The target is a DUF2508 domain-containing protein from Paenibacillus.

Target sequence: MEYKRELYAEVVNALKEWERARIAFQEAVGHDEVDVAIYTLEAAERRYQIQLKAAKQAQVDWDAFRNGSYFGESS

Starting antibody Fv, with VH and VL each numbered sequentially: VH: EVQLVESGGGLVQPGGSLRLSCAASGFTSSSDLAHWVRQAPGKGLEWVASIFILVGISYYADSVKGRFTISADTSKNTAYLQMNSLRAEDTAVYYCARSILKTRNYYTFTYWGQGTLVTVSS VL: DIQMTQSPSSLSASVGDRVTITCRASQSISSAVAWYQQKPGKAPKLLIYSASSLQSGVPSRFSGSRSGTDFTLTISSLQPEDFATYYCQQELIPPLTFGQGTKVEIK

All structures and binding changes here are computed rather than measured, with each variant judged by a model's assessment of its predicted interface.

The first mutant changes VL Ser28 to Leu in CDR-L1 and VL Leu92 to Phe in CDR-L3, and is predicted to be neutral. Leu28 reaches target His31 and Val34, while Phe92 keeps target Phe25 and Leu41 and adds Ile38. Across the interface, VH Leu101 loses target Gln49. The extra hydrophobic contact brings no net gain, and the starting design remains the running best.

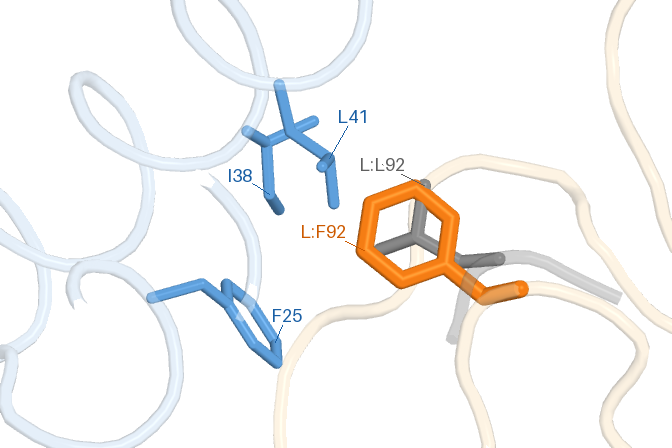
VL Leu92 to Phe beside target Phe25, Ile38 and Leu41, with the old side chain gray, the new one orange and target residues blue. These views use one predicted model apiece and draw its polar contacts as dashes; the text counts only contacts that most of the models share.

Pairing VH Phe52 to Trp with VL Ser28 to Leu gives a poorer predicted binder. In CDR-H2, Phe52 lies against target Leu15, Trp18 and Tyr48, but Trp retains only Leu15. Leu28 finds no lasting contact this time. Since it also appears in the neutral mutant, the likelier problem is an indole that fits this hydrophobic patch badly.

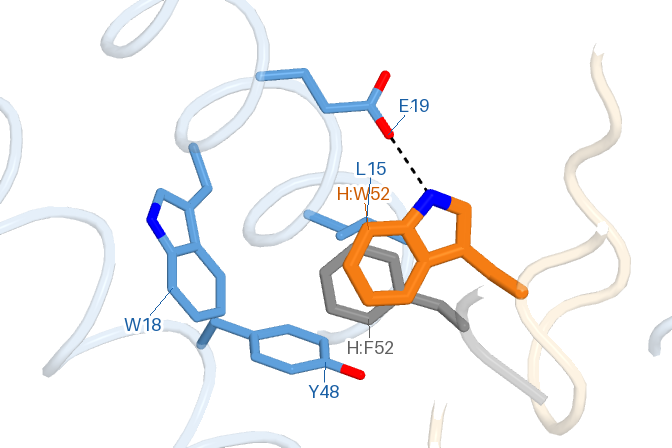
VH Phe52 to Trp, with target Leu15, Trp18, Glu19 and Tyr48.

VH Ile53 to Ser with VH Tyr106 to Glu is computed to be unfavorable. Position 53 loses its backbone hydrogen bond to target Arg66. In CDR-H3, Glu106 keeps target Trp18 but trades Glu45 for a salt bridge with Arg22. The antibody shifts, pulling VH Phe52 off target Trp18 and Tyr48, which may cost more than the new charge pair returns.

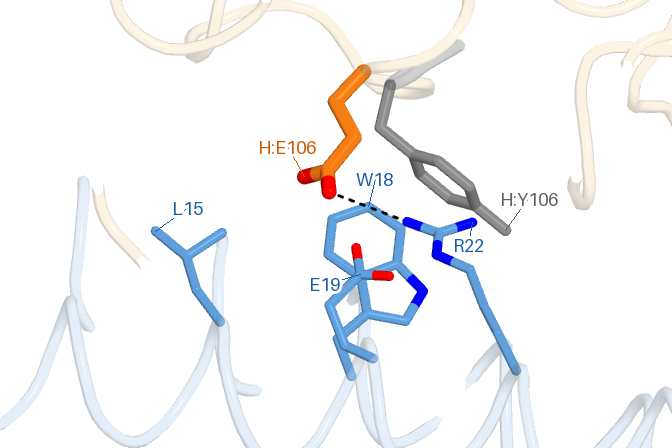
VH Tyr106 to Glu near target Leu15, Trp18, Glu19 and Arg22, with the old binder overlaid on the new pose.

With VH Leu101 to Ile and VL Ser30 to Trp, predicted binding is essentially unchanged. The CDR-H3 residue moves from target Gln49 to Trp18, Glu45 and Tyr48. In CDR-L1, a hydrogen bond to target Glu42 gives way to packing against Ile38 and Glu42. These look like even trades, and neither is kept.

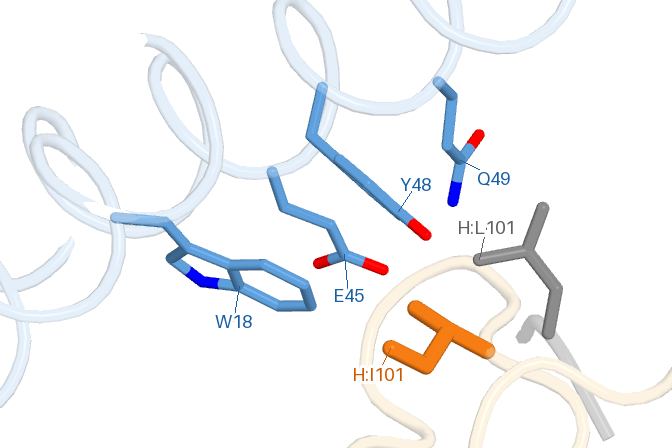
VH Leu101 to Ile among target Trp18, Glu45, Tyr48 and Gln49, with the old binder overlaid on the new pose.

Changing VH Ser30 to Arg and VH Asp32 to Phe, both in CDR-H1, is predicted to be strongly deleterious. Asp32 forms a salt bridge with target Lys56, which Ser30 only grazes. The mutant cannot be placed reliably, so its contacts are unknown, but removing an acid and adding a positive charge beside a lysine plausibly hurts.

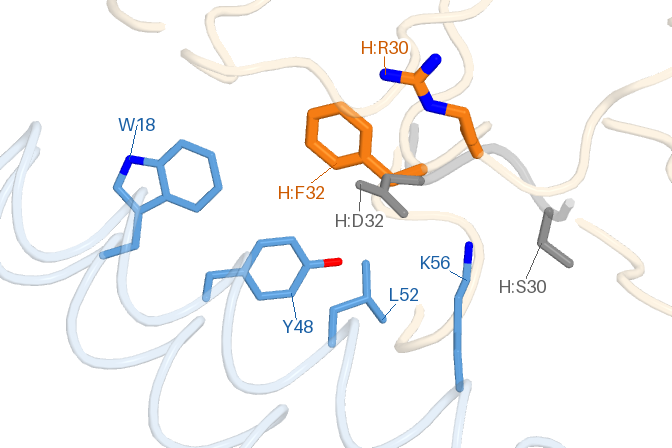
VH Asp32 to Phe and VH Ser30 to Arg, with target Trp18, Tyr48, Leu52 and Lys56.

VH Ser30 to Asp together with VH Ile57 to Pro is predicted to boost binding. Asp30 still only brushes target Lys56, and Pro57 rests on target Leu15 as Ile did. Their neighbors gain: VH Ser29 makes a backbone hydrogen bond to target Lys56, and VH Val55 meets target Trp62. Complementary charge or a stiffer CDR-H2 could be responsible. This mutant becomes the running best.

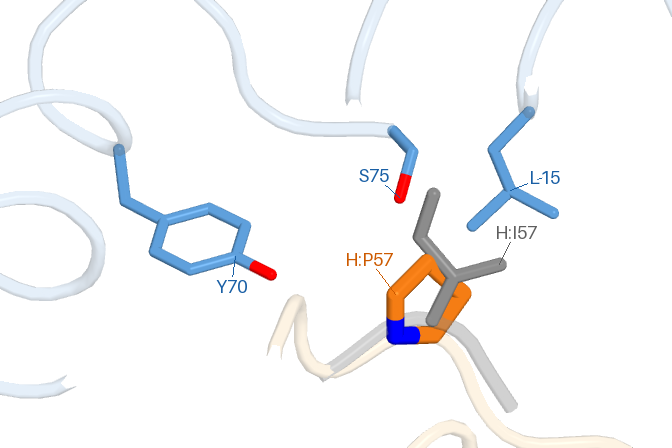
VH Ile57 to Pro, with target Leu15, Tyr70 and Ser75.

The next mutant, VH Tyr106 to Ser with VL Leu92 to Trp, scores below the running best. Serine is too short to replace the ring's packing against target Trp18 and Glu45, while Trp92 covers the same target Phe25 and Leu41 as Leu. The missing tyrosine seems the likelier cause, though VH Val55 also leaves target Trp62.

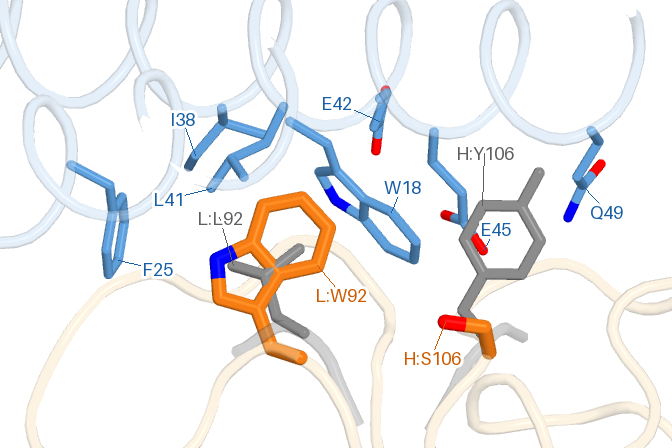
VL Leu92 to Trp and VH Tyr106 to Ser, with target Trp18, Phe25, Leu41 and Glu45 among the residues shown.

VH Lys102 to Gln plus VL Ser30 to Gly makes a better predicted binder. Gln102, in CDR-H3, loses the lysine's faint contact with target Gln49, and Gly30 gives up the hydrogen bond to target Glu42. VH Leu101 does gain target Lys53, perhaps helped by the removal of a neighboring positive charge, but the contacts explain little. Both substitutions join the running best.

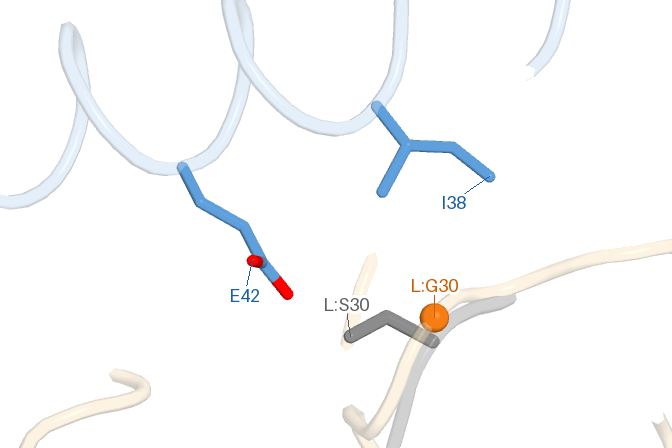
VL Ser30 to Gly near target Ile38 and Glu42.

Combining VH Leu101 to Arg with VL Ile93 to Tyr is predicted to diminish binding sharply. Leu101 lies along target Gln49, Leu52 and Lys53, whereas Arg keeps only Gln49 and approaches target Arg46, where repulsion is likely. In CDR-L3, Tyr93 retains target Arg22 and Phe25 and adds Gln26, but VL Ile2 loses its hold on that phenylalanine. Either substitution could contribute.

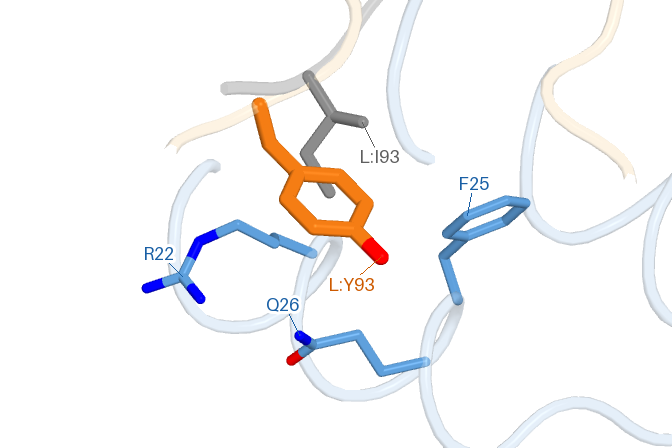
VL Ile93 to Tyr beside target Arg22, Phe25 and Gln26.

VH Arg104 to Asn and VH Asn105 to Ile, adjacent in CDR-H3, score level with the running best and are set aside. The hydrogen bond from position 104 to target Gln49 survives, as suits a bond made through the backbone. Ile105 settles against target Glu42, which Asn only skims, but VH Leu101 slips off target Leu52 and Lys53, possibly canceling the gain.

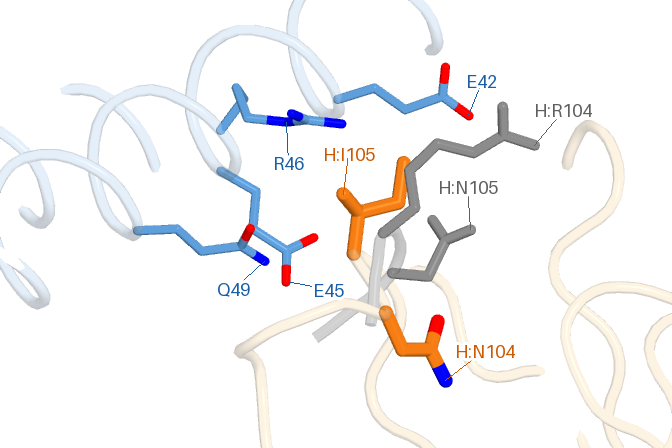
VH Asn105 to Ile and VH Arg104 to Asn, with target Glu42, Glu45, Arg46 and Gln49.

In CDR-H2, VH Pro57 to Lys with VH Tyr59 to Trp yields a much poorer predicted binder. Lys57 still touches target Leu15, though it lacks proline's rigidity. Tyr59 hydrogen-bonds to target Glu19 and Arg22 in the running best, and Trp, with no hydroxyl, hardly reaches either. A new salt bridge from VH Arg104 to target Glu42 does not make up the difference.

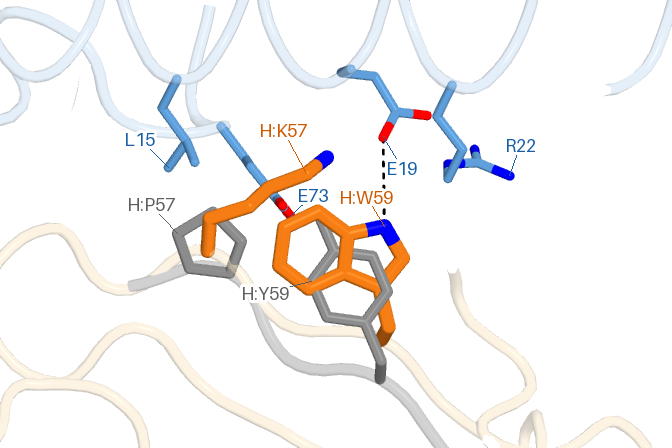
VH Pro57 to Lys and VH Tyr59 to Trp, with target Leu15, Glu19, Arg22 and Glu73.

VH Leu101 to Thr alongside VL Leu92 to Lys is computed to be highly unfavorable. The short, polar threonine gives up leucine's packing on target Gln49, Leu52 and Lys53. Lys92 stays on target Phe25 and Leu41 and forms a salt bridge with Glu42. That pairing may be too little reward for lost packing and a charge placed beside hydrophobic residues.

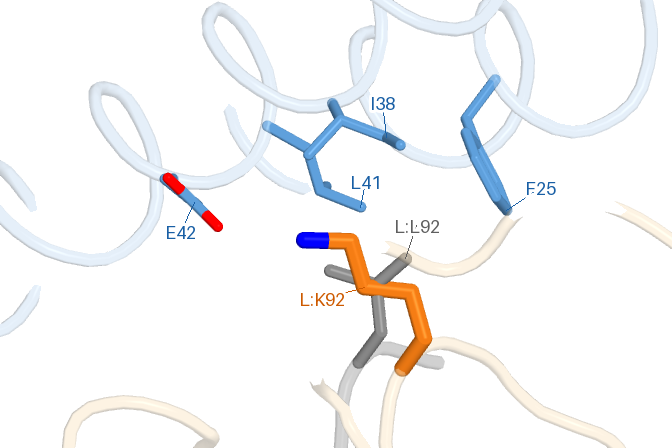
VL Leu92 to Lys among target Phe25, Ile38, Leu41 and Glu42.

A mutant carrying VH Pro57 to Ser and VL Leu92 to Met scores below the running best. Serine largely lets go of target Leu15, while Met92 keeps target Phe25 and Leu41 and swaps Glu42 for Ile38. With the VL contact mostly intact, the loss of proline's compact nonpolar ring is the more plausible explanation.

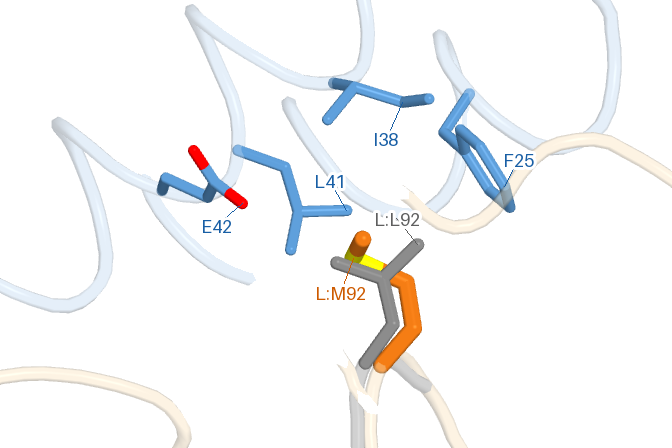
VL Leu92 to Met, with target Phe25, Ile38, Leu41 and Glu42.

VH Ser31 to Asp with VL Glu91 to Leu is predicted to be beneficial. Asp31 turns a glancing contact with target Lys56 into a backbone hydrogen bond and adds negative charge to CDR-H1. Position 91, in CDR-L3, has no stable target contact before or after, so any effect is probably indirect. CDR-H3 rearranges its contacts, with VH Asn105 now against target Glu42 and Glu45 and VH Tyr106 leaving target Trp18, while VH Pro57 gains target Phe71. The pair is carried into the running best.

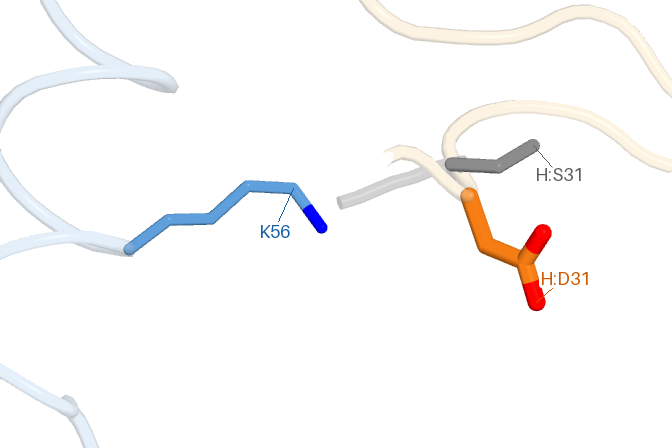
VH Ser31 to Asp beside target Lys56.

Substituting VH Pro57 to Thr and VH Tyr106 to Glu scores far below the running best. Thr57 holds target Leu15 but loses Phe71. Tyr106 now hydrogen-bonds to target Glu42 and, through the backbone, to Glu45. Glu106 loses both bonds, and an acid is probably a poor match for these acidic neighbors.

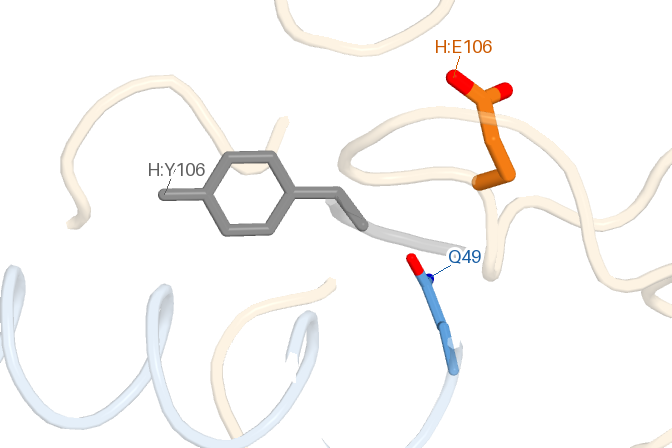
VH Tyr106 to Glu near target Gln49, with the old binder overlaid on the new pose.

VH Phe52 to Met with VL Ser28 to Tyr is predicted to be strongly deleterious. Met keeps target Leu15 and Trp18 but misses Tyr48, and the hydrogen bonds from VH Asp32 to target Tyr48 and VH Tyr59 to target Glu19 disappear. Tyr28 adds packing on target Val34 and Ile38. As with Trp at VH position 52, the result suggests that the shape of Phe matters, although neither replacement is tested alone.

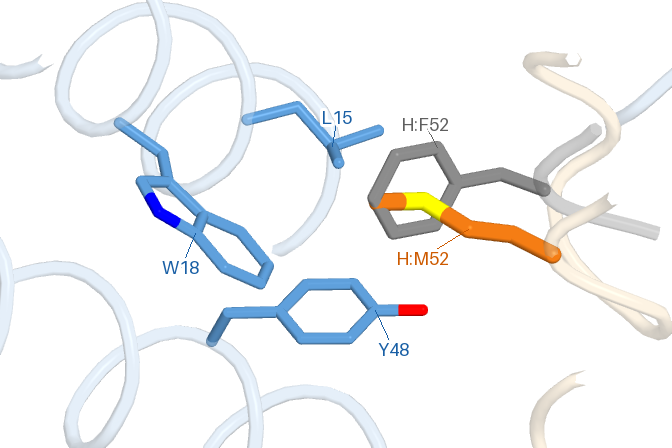
VH Phe52 to Met, with target Leu15, Trp18 and Tyr48.

The overall best design carries VH Ser30 to Asp, Ser31 to Asp, Ile57 to Pro and Lys102 to Gln, plus VL Ser30 to Gly and Glu91 to Leu. It is a far better predicted binder than the start, with a confidently modelled interface.

Final sequence: VH: EVQLVESGGGLVQPGGSLRLSCAASGFTSDDDLAHWVRQAPGKGLEWVASIFILVGPSYYADSVKGRFTISADTSKNTAYLQMNSLRAEDTAVYYCARSILQTRNYYTFTYWGQGTLVTVSS VL: DIQMTQSPSSLSASVGDRVTITCRASQSIGSAVAWYQQKPGKAPKLLIYSASSLQSGVPSRFSGSRSGTDFTLTISSLQPEDFATYYCQQLLIPPLTFGQGTKVEIK

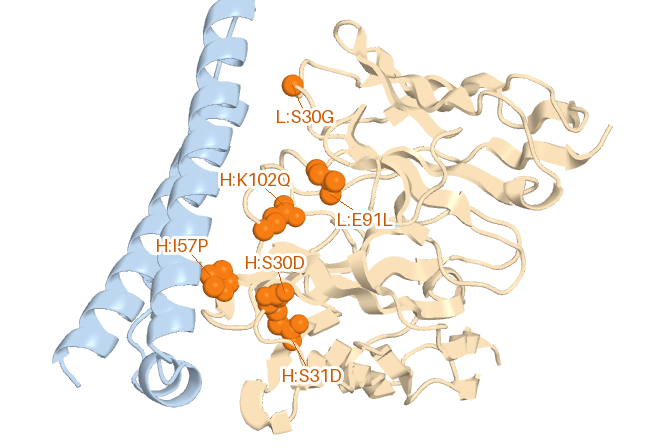
The whole final complex, with the target pale blue, the binder pale orange and side chains that differ from the start as orange spheres.

Because the substitutions come in pairs, preferences at single positions are inferences. The predictions favor an acidic CDR-H1 facing target Lys56, with Asp at VH 30, 31 and 32. They favor Phe at VH 52 on target Leu15, Trp18 and Tyr48, Pro at VH 57 against target Leu15 and Phe71, and Tyr at VH 59 for hydrogen bonds to target Glu19 and Arg22. In CDR-H3, they favor an aliphatic residue at VH 101 near target Gln49 and Leu52, and Tyr at VH 106 by target Glu42 and Glu45. Target Phe25 suits hydrophobic side chains at VL 92 and 93, with no sign that going larger than Leu and Ile helps.

The predictions argue against positive charge near target Lys56 or Arg46, against an acid or a small residue at VH 106, and against giving up close packing for a new salt bridge.